Student: The target is a putative gene transfer agent protein from Donghicola, possibly a single domain of it: MSYQRAGALQTALFSHLAADSALSALIGDALYDAVPSGTLPETYVMMGEEEAKDAADPLGQDARHDFTLSIVSTAQGFLMAKTVAAAIGQALEIAPVSLTEGRVVWLRFRKAKAQRNSETRQIDLKYRAYLAAN

The starting binder is a nanobody, numbered sequentially along its chain: EVQLQASGGGLVQAGGSLRLSCAASRSISGFLIMGWYRQAPGKQRELVASILAYDIKAYPDSVKGRFAISRDNAENTVYLQMNSLKPEDTAVYYCNTYDLDFESFWGQGTQVTVSS

Computed backbone of the complex, before any changes:
């Protein structure tokens, strides 16, 4: 469930990750914010749910946004999914994520959860971004 | 646990080249990512090159086309070839890796000084 601020960060993250050459070399254009119709590729990344919370600043225009990026793969073993996870982390580190309004003050990895479903392997990456008004 | 040893720094004139080496204490074929970072005095540490599994490489715009990362799995070593060096490339350079459990390991730094 998202609202105005969730949409802005999700759009910026999508554009940032889609432009990253290392991630594109692994998954091509298989970055989605909604499940596409038809056959899914072997490995893809889904933009997951986002949760916004007020910052510790009591006068604050600032917010903390928690979001999830999910890697799903049918490749044997976790190497492909883990490599995609590493590429995502690097894409977020190598260049700042740009917002159209406001700025990302910092963006930090919080945790990864790996799980195996019957025919797929999934890694959920949880991040936190601190957003400030202009 | 892995130990990383960075070497190859030194003093070089602007326009020159250096090759940095990062030797690992065990096989590097199992790492997800190996990278080079730099930190100039009074500045934040920044990533300047990385190599992932499947030999996928990435560079920030500030060094793209001038720096090249490579690895030699037989020697357990990652290299950073730095060409067309500029005074703003002056920094301590560190190598870093993440293993299959996303644990990070850092080497000691090597000083690179580029004189104009």
């Amino acid at each position: 469930m998202s609202y105005q601020r969730a949409g802005a960060l999700q759009t910026a993250l999508f554009s940032h990750l889609a432009a990253d050459s290392a991630l594109s070399a692994l998954i091509g254009d298989a970055l989605y914010d909604a499940v596409p119709s038809g056959t899914l590729p072997e490995t893809y990344v889904m933009m997951g749910e986002e949760e916004a919370k007020d910052a510790a600043d009591p006068l604050g225009q600032d917010a903390r946004h928690d979001f999830t990026l999910s890697i799903v793969s049918t490749a044997q073993g976790f190497l492909m999914a883990k490599t995609v996870a590493a590429a995502i982390g690097q894409a977020l580190e190598i260049a700042p994520v740009s917002l159209t309004e406001g700025r990302v003050v910092w963006l930090r990895f919080r945790k990864a959860k790996a799980q195996r479903n019957s025919e797929t392997r999934q890694i959920d990456l949880k991040y936190r971004a601190y957003l400030a008004a202009n | 646990e892995v130990q990383l040893q960075a070497s190859g720094g030194g003093l070089v004139q602007a326009g020159g080249s250096l090759r940095l080496s990062c030797a690992a204490s065990r096989s590097i074929s199992g790492f997800l990512i190996m990278g080079w970072y730099r930190q100039a005095p009074g500045k934040q540490r920044e990533l300047v090159a990385s190599i992932l599994a499947y030999d996928i490489k990435a560079y920030p715009d500030s060094v793209k086309g001038r720096f090249a990362i490579s690895r030699d799995n037989a020697e357990n070593t990652v290299y950073l070839q730095m060409n067309s060096l500029k005074p703003e490339d002056t920094a301590v350079y560190y190598c870093n890796t993440y293993d299959l459990d996303f644990e990070s390991f850092w080497g000691q730094g090597t000083q690179v000084t580029v004189s104009s």

Where do they meet?

Tutor: The structures and binding outcomes here are all computed, with nothing measured. The site is largely helical, covering target Ser21 to Leu26 and Leu79 to Ile94, with Phe109 on a strand. The binder starts with mostly nonpolar contacts from all three CDR loops and framework Leu47.

Student: What does S50D do in CDR2?

Tutor: It is predicted to be strongly deleterious. Binder Ser50 only grazes target Gln90, and with aspartate no reliable pose emerges. Burying a charge here may be too costly.

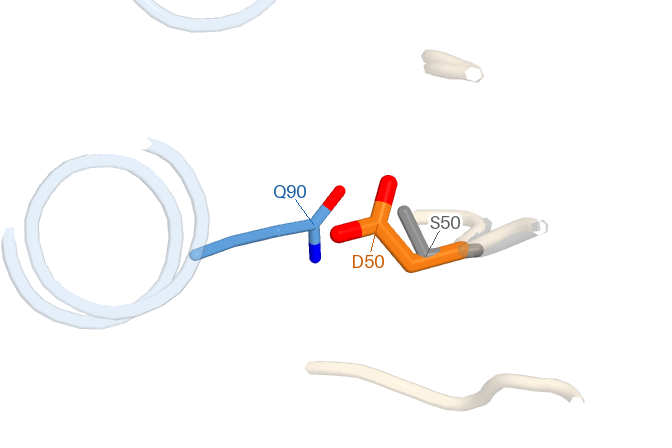
S50D near target Gln90, with the variant overlaid on the earlier pose; close-ups show old side chains in gray, new ones in orange and target residues in blue. The close-ups each come from a single predicted structure, whose polar contacts are dashed; the text follows the consensus of the predictions, so the two can differ.

Student: And A53Q?

Tutor: The prediction is neutral. Binder Ala53 rests on target Thr83, and glutamine also reaches Leu79. Binder Ser104 gains a hydrogen bond to target Glu93, but the additions bring no net benefit, so the starting sequence remains the working design.

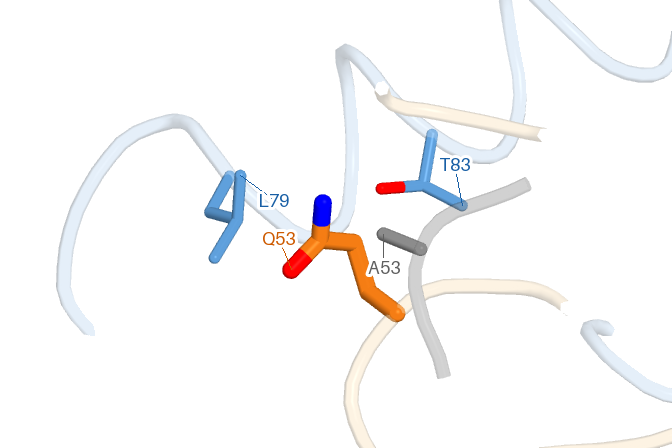
A53Q with target Leu79 and Thr83.

Student: What about Y54N?

Tutor: That is predicted to be deleterious. Binder Tyr54 lies against target Leu79 and Met80, whereas asparagine merely brushes Leu26 and Thr83. A short polar group probably cannot cover that hydrophobic patch as a ring does.

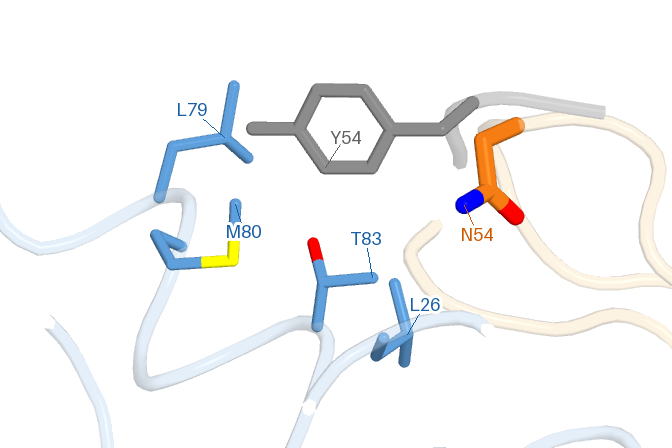
Y54N with target Leu26, Leu79, Met80 and Thr83.

Student: How does L52H+A53P fare?

Tutor: The pair is predicted to be strongly deleterious. Binder Leu52 sits on target Thr83 and Ala87, and Ala53 on Thr83, but the variant has no dependable pose. Histidine adds a polar ring and proline constrains the backbone; either could be responsible.

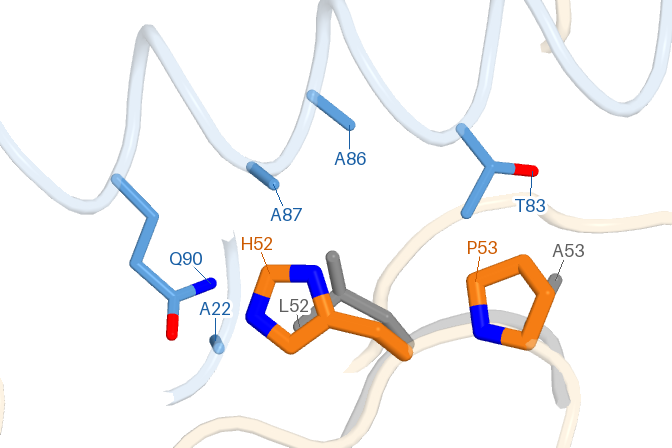
L52H+A53P overlaid on the earlier pose, with target Ala22, Thr83, Ala86, Ala87 and Gln90.

Student: What happens with S50L?

Tutor: It is predicted to be beneficial and enters the working design. Where serine hardly meets target Gln90, leucine packs against Ser21 and Ala22, plausibly filling space over these small residues without aspartate's charge. Binder Tyr98 also gains a hydrogen bond to the backbone of target Gly89, and binder Phe102 leaves target Lys82 and reaches Phe109.

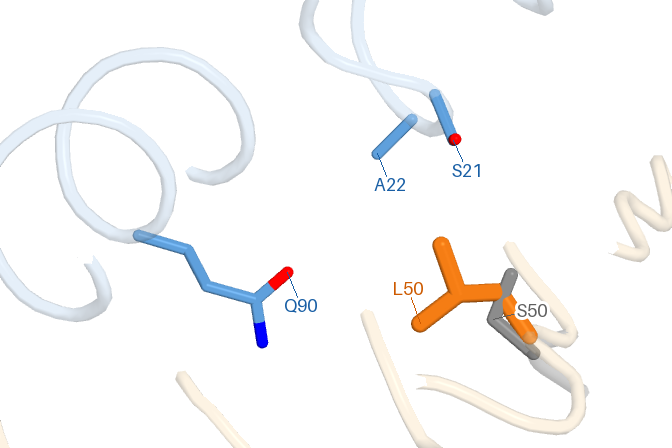
S50L with target Ser21, Ala22 and Gln90, the old binder overlaid on the new pose.

Student: And F102L, in CDR3?

Tutor: This change is predicted to be deleterious. Binder Phe102 covers target Gly89 and Phe109, while leucine settles on Ala85 and Ala86. A flat ring likely suits the space over a glycine and beside another aromatic. New hydrogen bonds from binder Tyr37 and Tyr98 do not compensate.

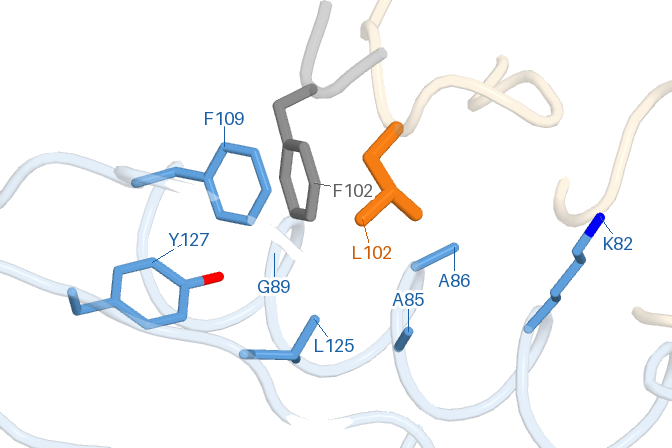
F102L with target Lys82, Ala85, Ala86, Gly89, Phe109, Leu125 and Tyr127.

Student: What does L52F do?

Tutor: A strongly deleterious effect is predicted. In the working design, binder Leu52 touches target Ala22 and Leu26. Phenylalanine keeps both and adds Thr83, while binder Leu50 loses target Ser21. The ring may crowd the space between the helices, though the contacts alone don't explain so large a drop.

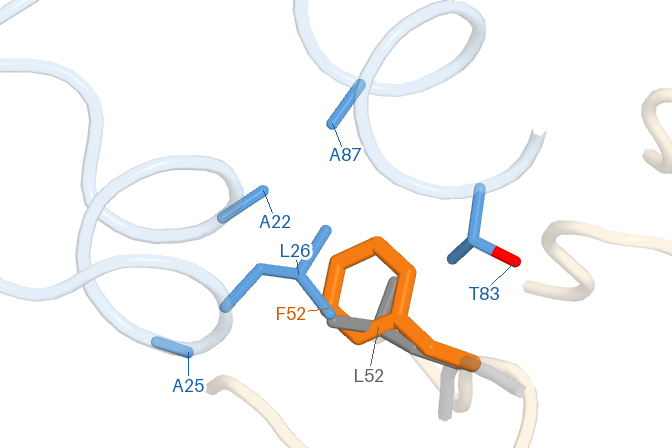
L52F with target Ala22, Ala25, Leu26, Thr83 and Ala87.

Student: How about L32S, in CDR1?

Tutor: It is predicted to be strongly deleterious. Binder Leu32 spans target Lys82, Thr83 and Ala86, and serine makes no lasting contact. Leucine presumably supplies the reach and nonpolar surface to cover the alanine and the carbon chain of the lysine.

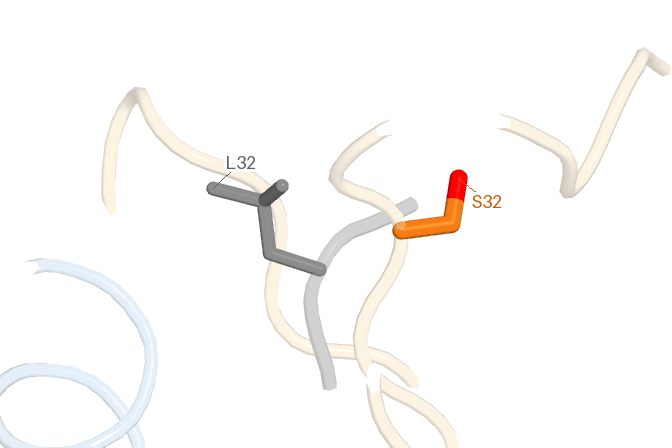
L32S, with the old binder overlaid on the new pose and no target residue near enough to draw.

Student: And L52Q+I56A?

Tutor: Together they are predicted to be strongly deleterious. Binder Leu52 meets target Ala22 and Leu26, and binder Ile56 meets target Ala25, but the variant cannot be placed with confidence. A long polar group and a shortened side chain may both suit this nonpolar patch poorly, and their effects can't be separated.

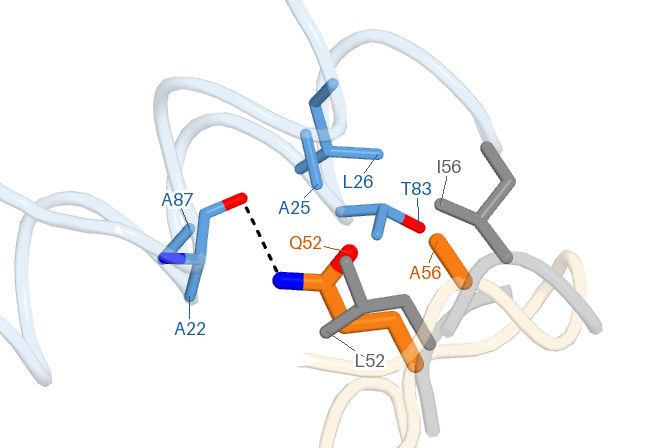
L52Q+I56A with target Ala22, Ala25, Leu26, Thr83 and Ala87.

Student: What about A53V?

Tutor: The change is predicted to be deleterious. Valine touches target Leu79 and Thr83 just as alanine does. The losses lie elsewhere: binder Ile56 leaves target Ala25, Tyr98 loses its bond to target Gly89, and Phe102 leaves target Phe109. The local contacts don't say why, and size alone is unlikely, given the neutral glutamine.

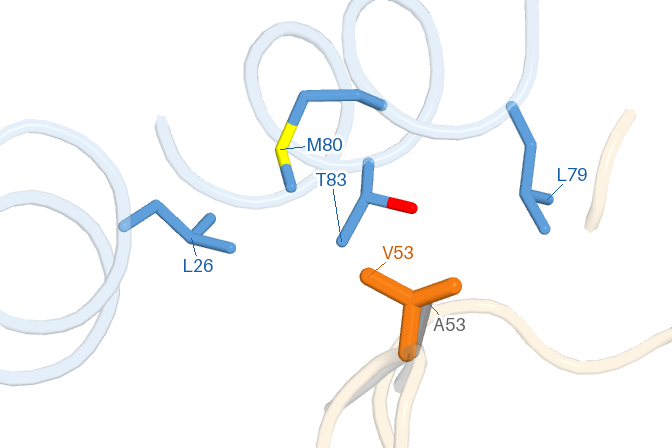
A53V with target Leu26, Leu79, Met80 and Thr83.

Student: How does Y54Q come out?

Tutor: It is predicted to be strongly deleterious. Glutamine keeps binder Tyr54's contact with target Leu79 but gives up Met80, and binder Leu50 and Leu52 lose target Ser21 and Ala22, respectively. As with asparagine, an amide seems a poor substitute for the ring.

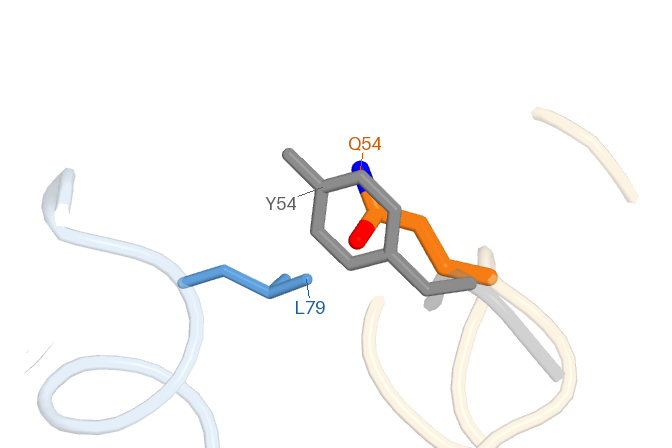
Y54Q with target Leu79, the old binder overlaid on the new pose.

Student: And L52S?

Tutor: This one is predicted to be beneficial and joins Leu50 in the working design. Binder residue 52 leaves target Ala22 and Leu26 to sit against Thr83 and hydrogen-bond to it. The binder shifts: its Leu47 now lies on target Ser21 and Ala22, with a backbone hydrogen bond to Ser21, while its Leu32 lets go of target Lys82 and Thr83.

Student: Why would serine differ from histidine or glutamine?

Tutor: Probably size. A small hydroxyl side chain can pair with the threonine and leave room for the binder to reseat, which those two and phenylalanine may not. Histidine and glutamine each come with a second change, though, so they are weaker evidence.

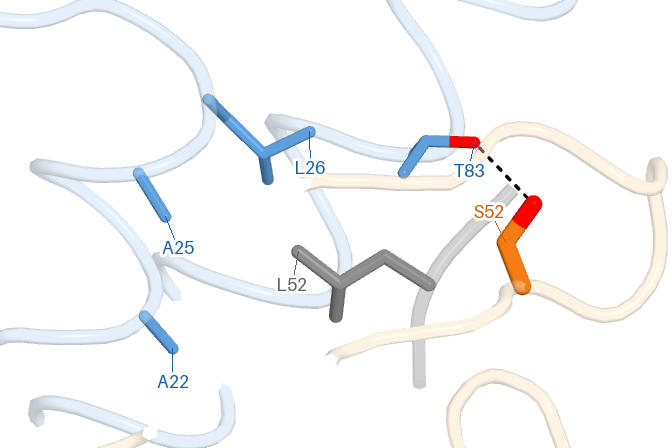
L52S with target Ala22, Ala25, Leu26 and Thr83.

Student: What does I33L+Y98V do?

Tutor: The combination is predicted to be deleterious. Binder residue 33 stays on target Ala86 and Ala87. Binder Tyr98 stretches across target Ala86, Gly89, Gln90 and Glu93, whereas valine reaches only Ala86 and Gln90. The pose moves, breaking the bonds from binder Leu47 and Ser52. Losing the ring is a plausible cause, but neither change is tested alone.

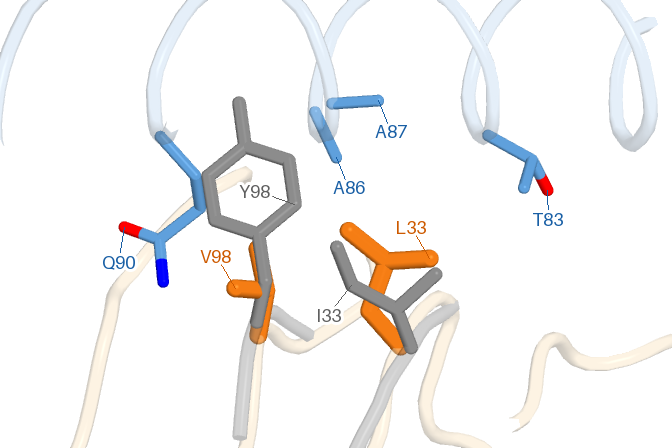
I33L+Y98V with target Thr83, Ala86, Ala87 and Gln90, the old binder overlaid on the new pose.

Student: And A53I+L100F?

Tutor: The pair is predicted to be beneficial, and both changes pass into the working design. Neither binder position holds a steady contact with the target before or after, so contacts don't explain the gain, and neither change can take the credit. The earlier valine result comes from a different pose, in which residue 53 does touch the target.

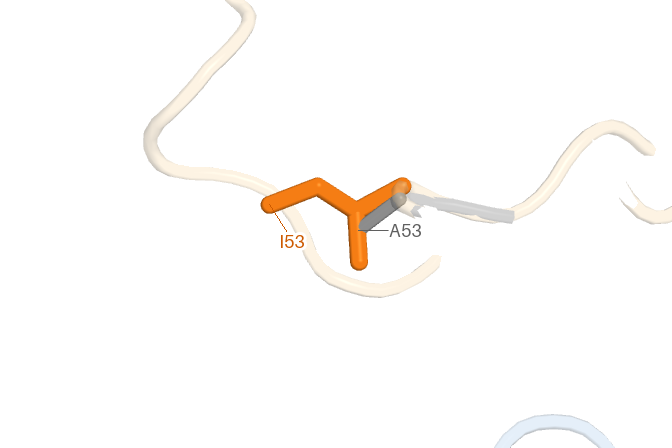
A53I, with no target residue near enough to draw.

Student: What happens with Y59L+S104R?

Tutor: The predicted effect is strongly deleterious. Binder Tyr59 only skims target Ala25, while binder Ser104 hydrogen-bonds to target Gln90 and Glu93. The variant yields no trustworthy pose. Arginine might seem a natural partner for glutamate, yet it could be too long for a spot that serine fits. The change at 59 may also contribute.

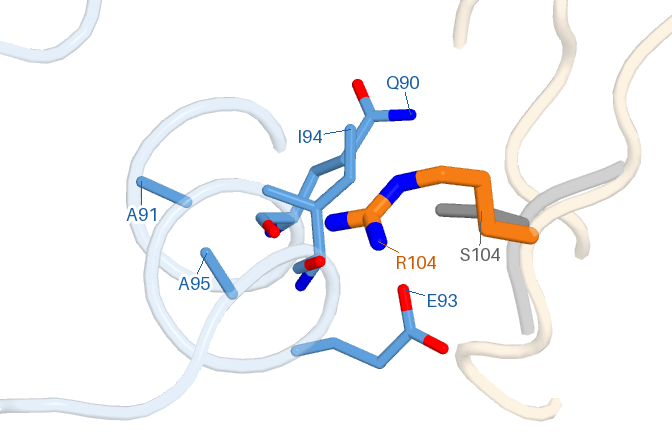
S104R overlaid on the earlier pose, with target Gln90, Ala91, Glu93, Ile94 and Ala95.

Student: How about Y54R?

Tutor: It is predicted to be strongly deleterious. Binder Tyr54 now rests on target Leu79 and Lys82, and arginine retains only Leu79. The binder moves, and its Leu47 loses the bond to target Ser21. Repulsion from the lysine is possible, but the theme shared with asparagine and glutamine is the missing ring.

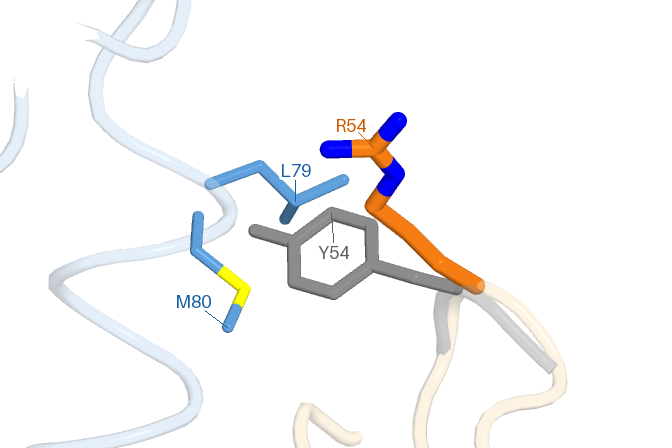
Y54R with target Leu79 and Met80, the old binder overlaid on the new pose.

Student: And L50V?

Tutor: That change is predicted to be deleterious. In the working design binder Leu50 reaches target Leu26, while the shorter valine meets Ala22 instead. The pose shifts, and binder Leu47 comes away from target Ser21. Being hydrophobic seems insufficient here without leucine's length.

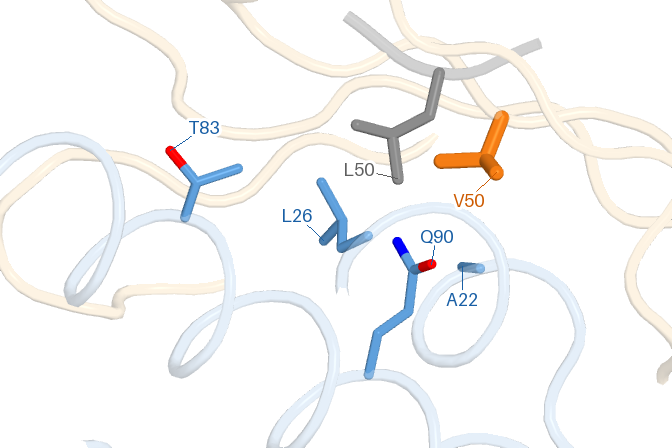
L50V with target Ala22, Leu26, Thr83 and Gln90.

Student: Which design is best overall?

Tutor: The one carrying S50L+L52S+A53I+L100F. It has a confidently modelled interface and is predicted to bind far better than the start: EVQLQASGGGLVQAGGSLRLSCAASRSISGFLIMGWYRQAPGKQRELVALISIYDIKAYPDSVKGRFAISRDNAENTVYLQMNSLKPEDTAVYYCNTYDFDFESFWGQGTQVTVSS

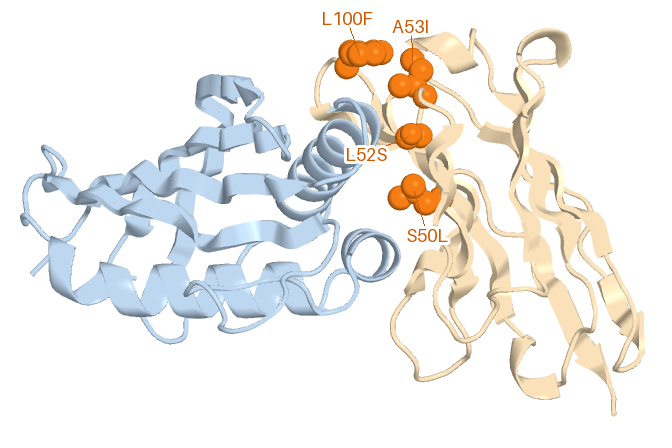
The whole final complex, with the target pale blue, the binder pale orange and side chains that differ from the start as orange spheres.

Student: So what does this target want from a binder?

Tutor: The predictions favor nonpolar coverage of its helices, with a few well-placed hydrogen bonds. In CDR2, that means leucine at 50 to reach target Leu26, a small serine at 52 to bond to target Thr83, and tyrosine at 54 over target Leu79 and Lys82. They also favor Leu32 on target Ala86 and an aromatic ring at 102 against target Phe109.

Other contacts carry the modelled interface without being tested singly. Binder Leu47 holds target Ser21 and Ala22, Ile33 covers target Ala86 and Ala87, and Ile56 rests on target Met80 and Thr83. Binder Tyr98 lies along the helix around target Gly89, while Asn96 bonds to target Gln90 and Ser104 to both Gln90 and Glu93. Binder Ile53 and Phe100 are favored as a pair, for no visible reason.

The predictions argue against a negative charge or a shorter side chain at binder position 50, bulk at 52, polar or charged replacements for the ring at 54, serine at 32 and leucine at 102. They also caution against judging a change by the contacts it adds, since the fit of the whole binder appears to matter more.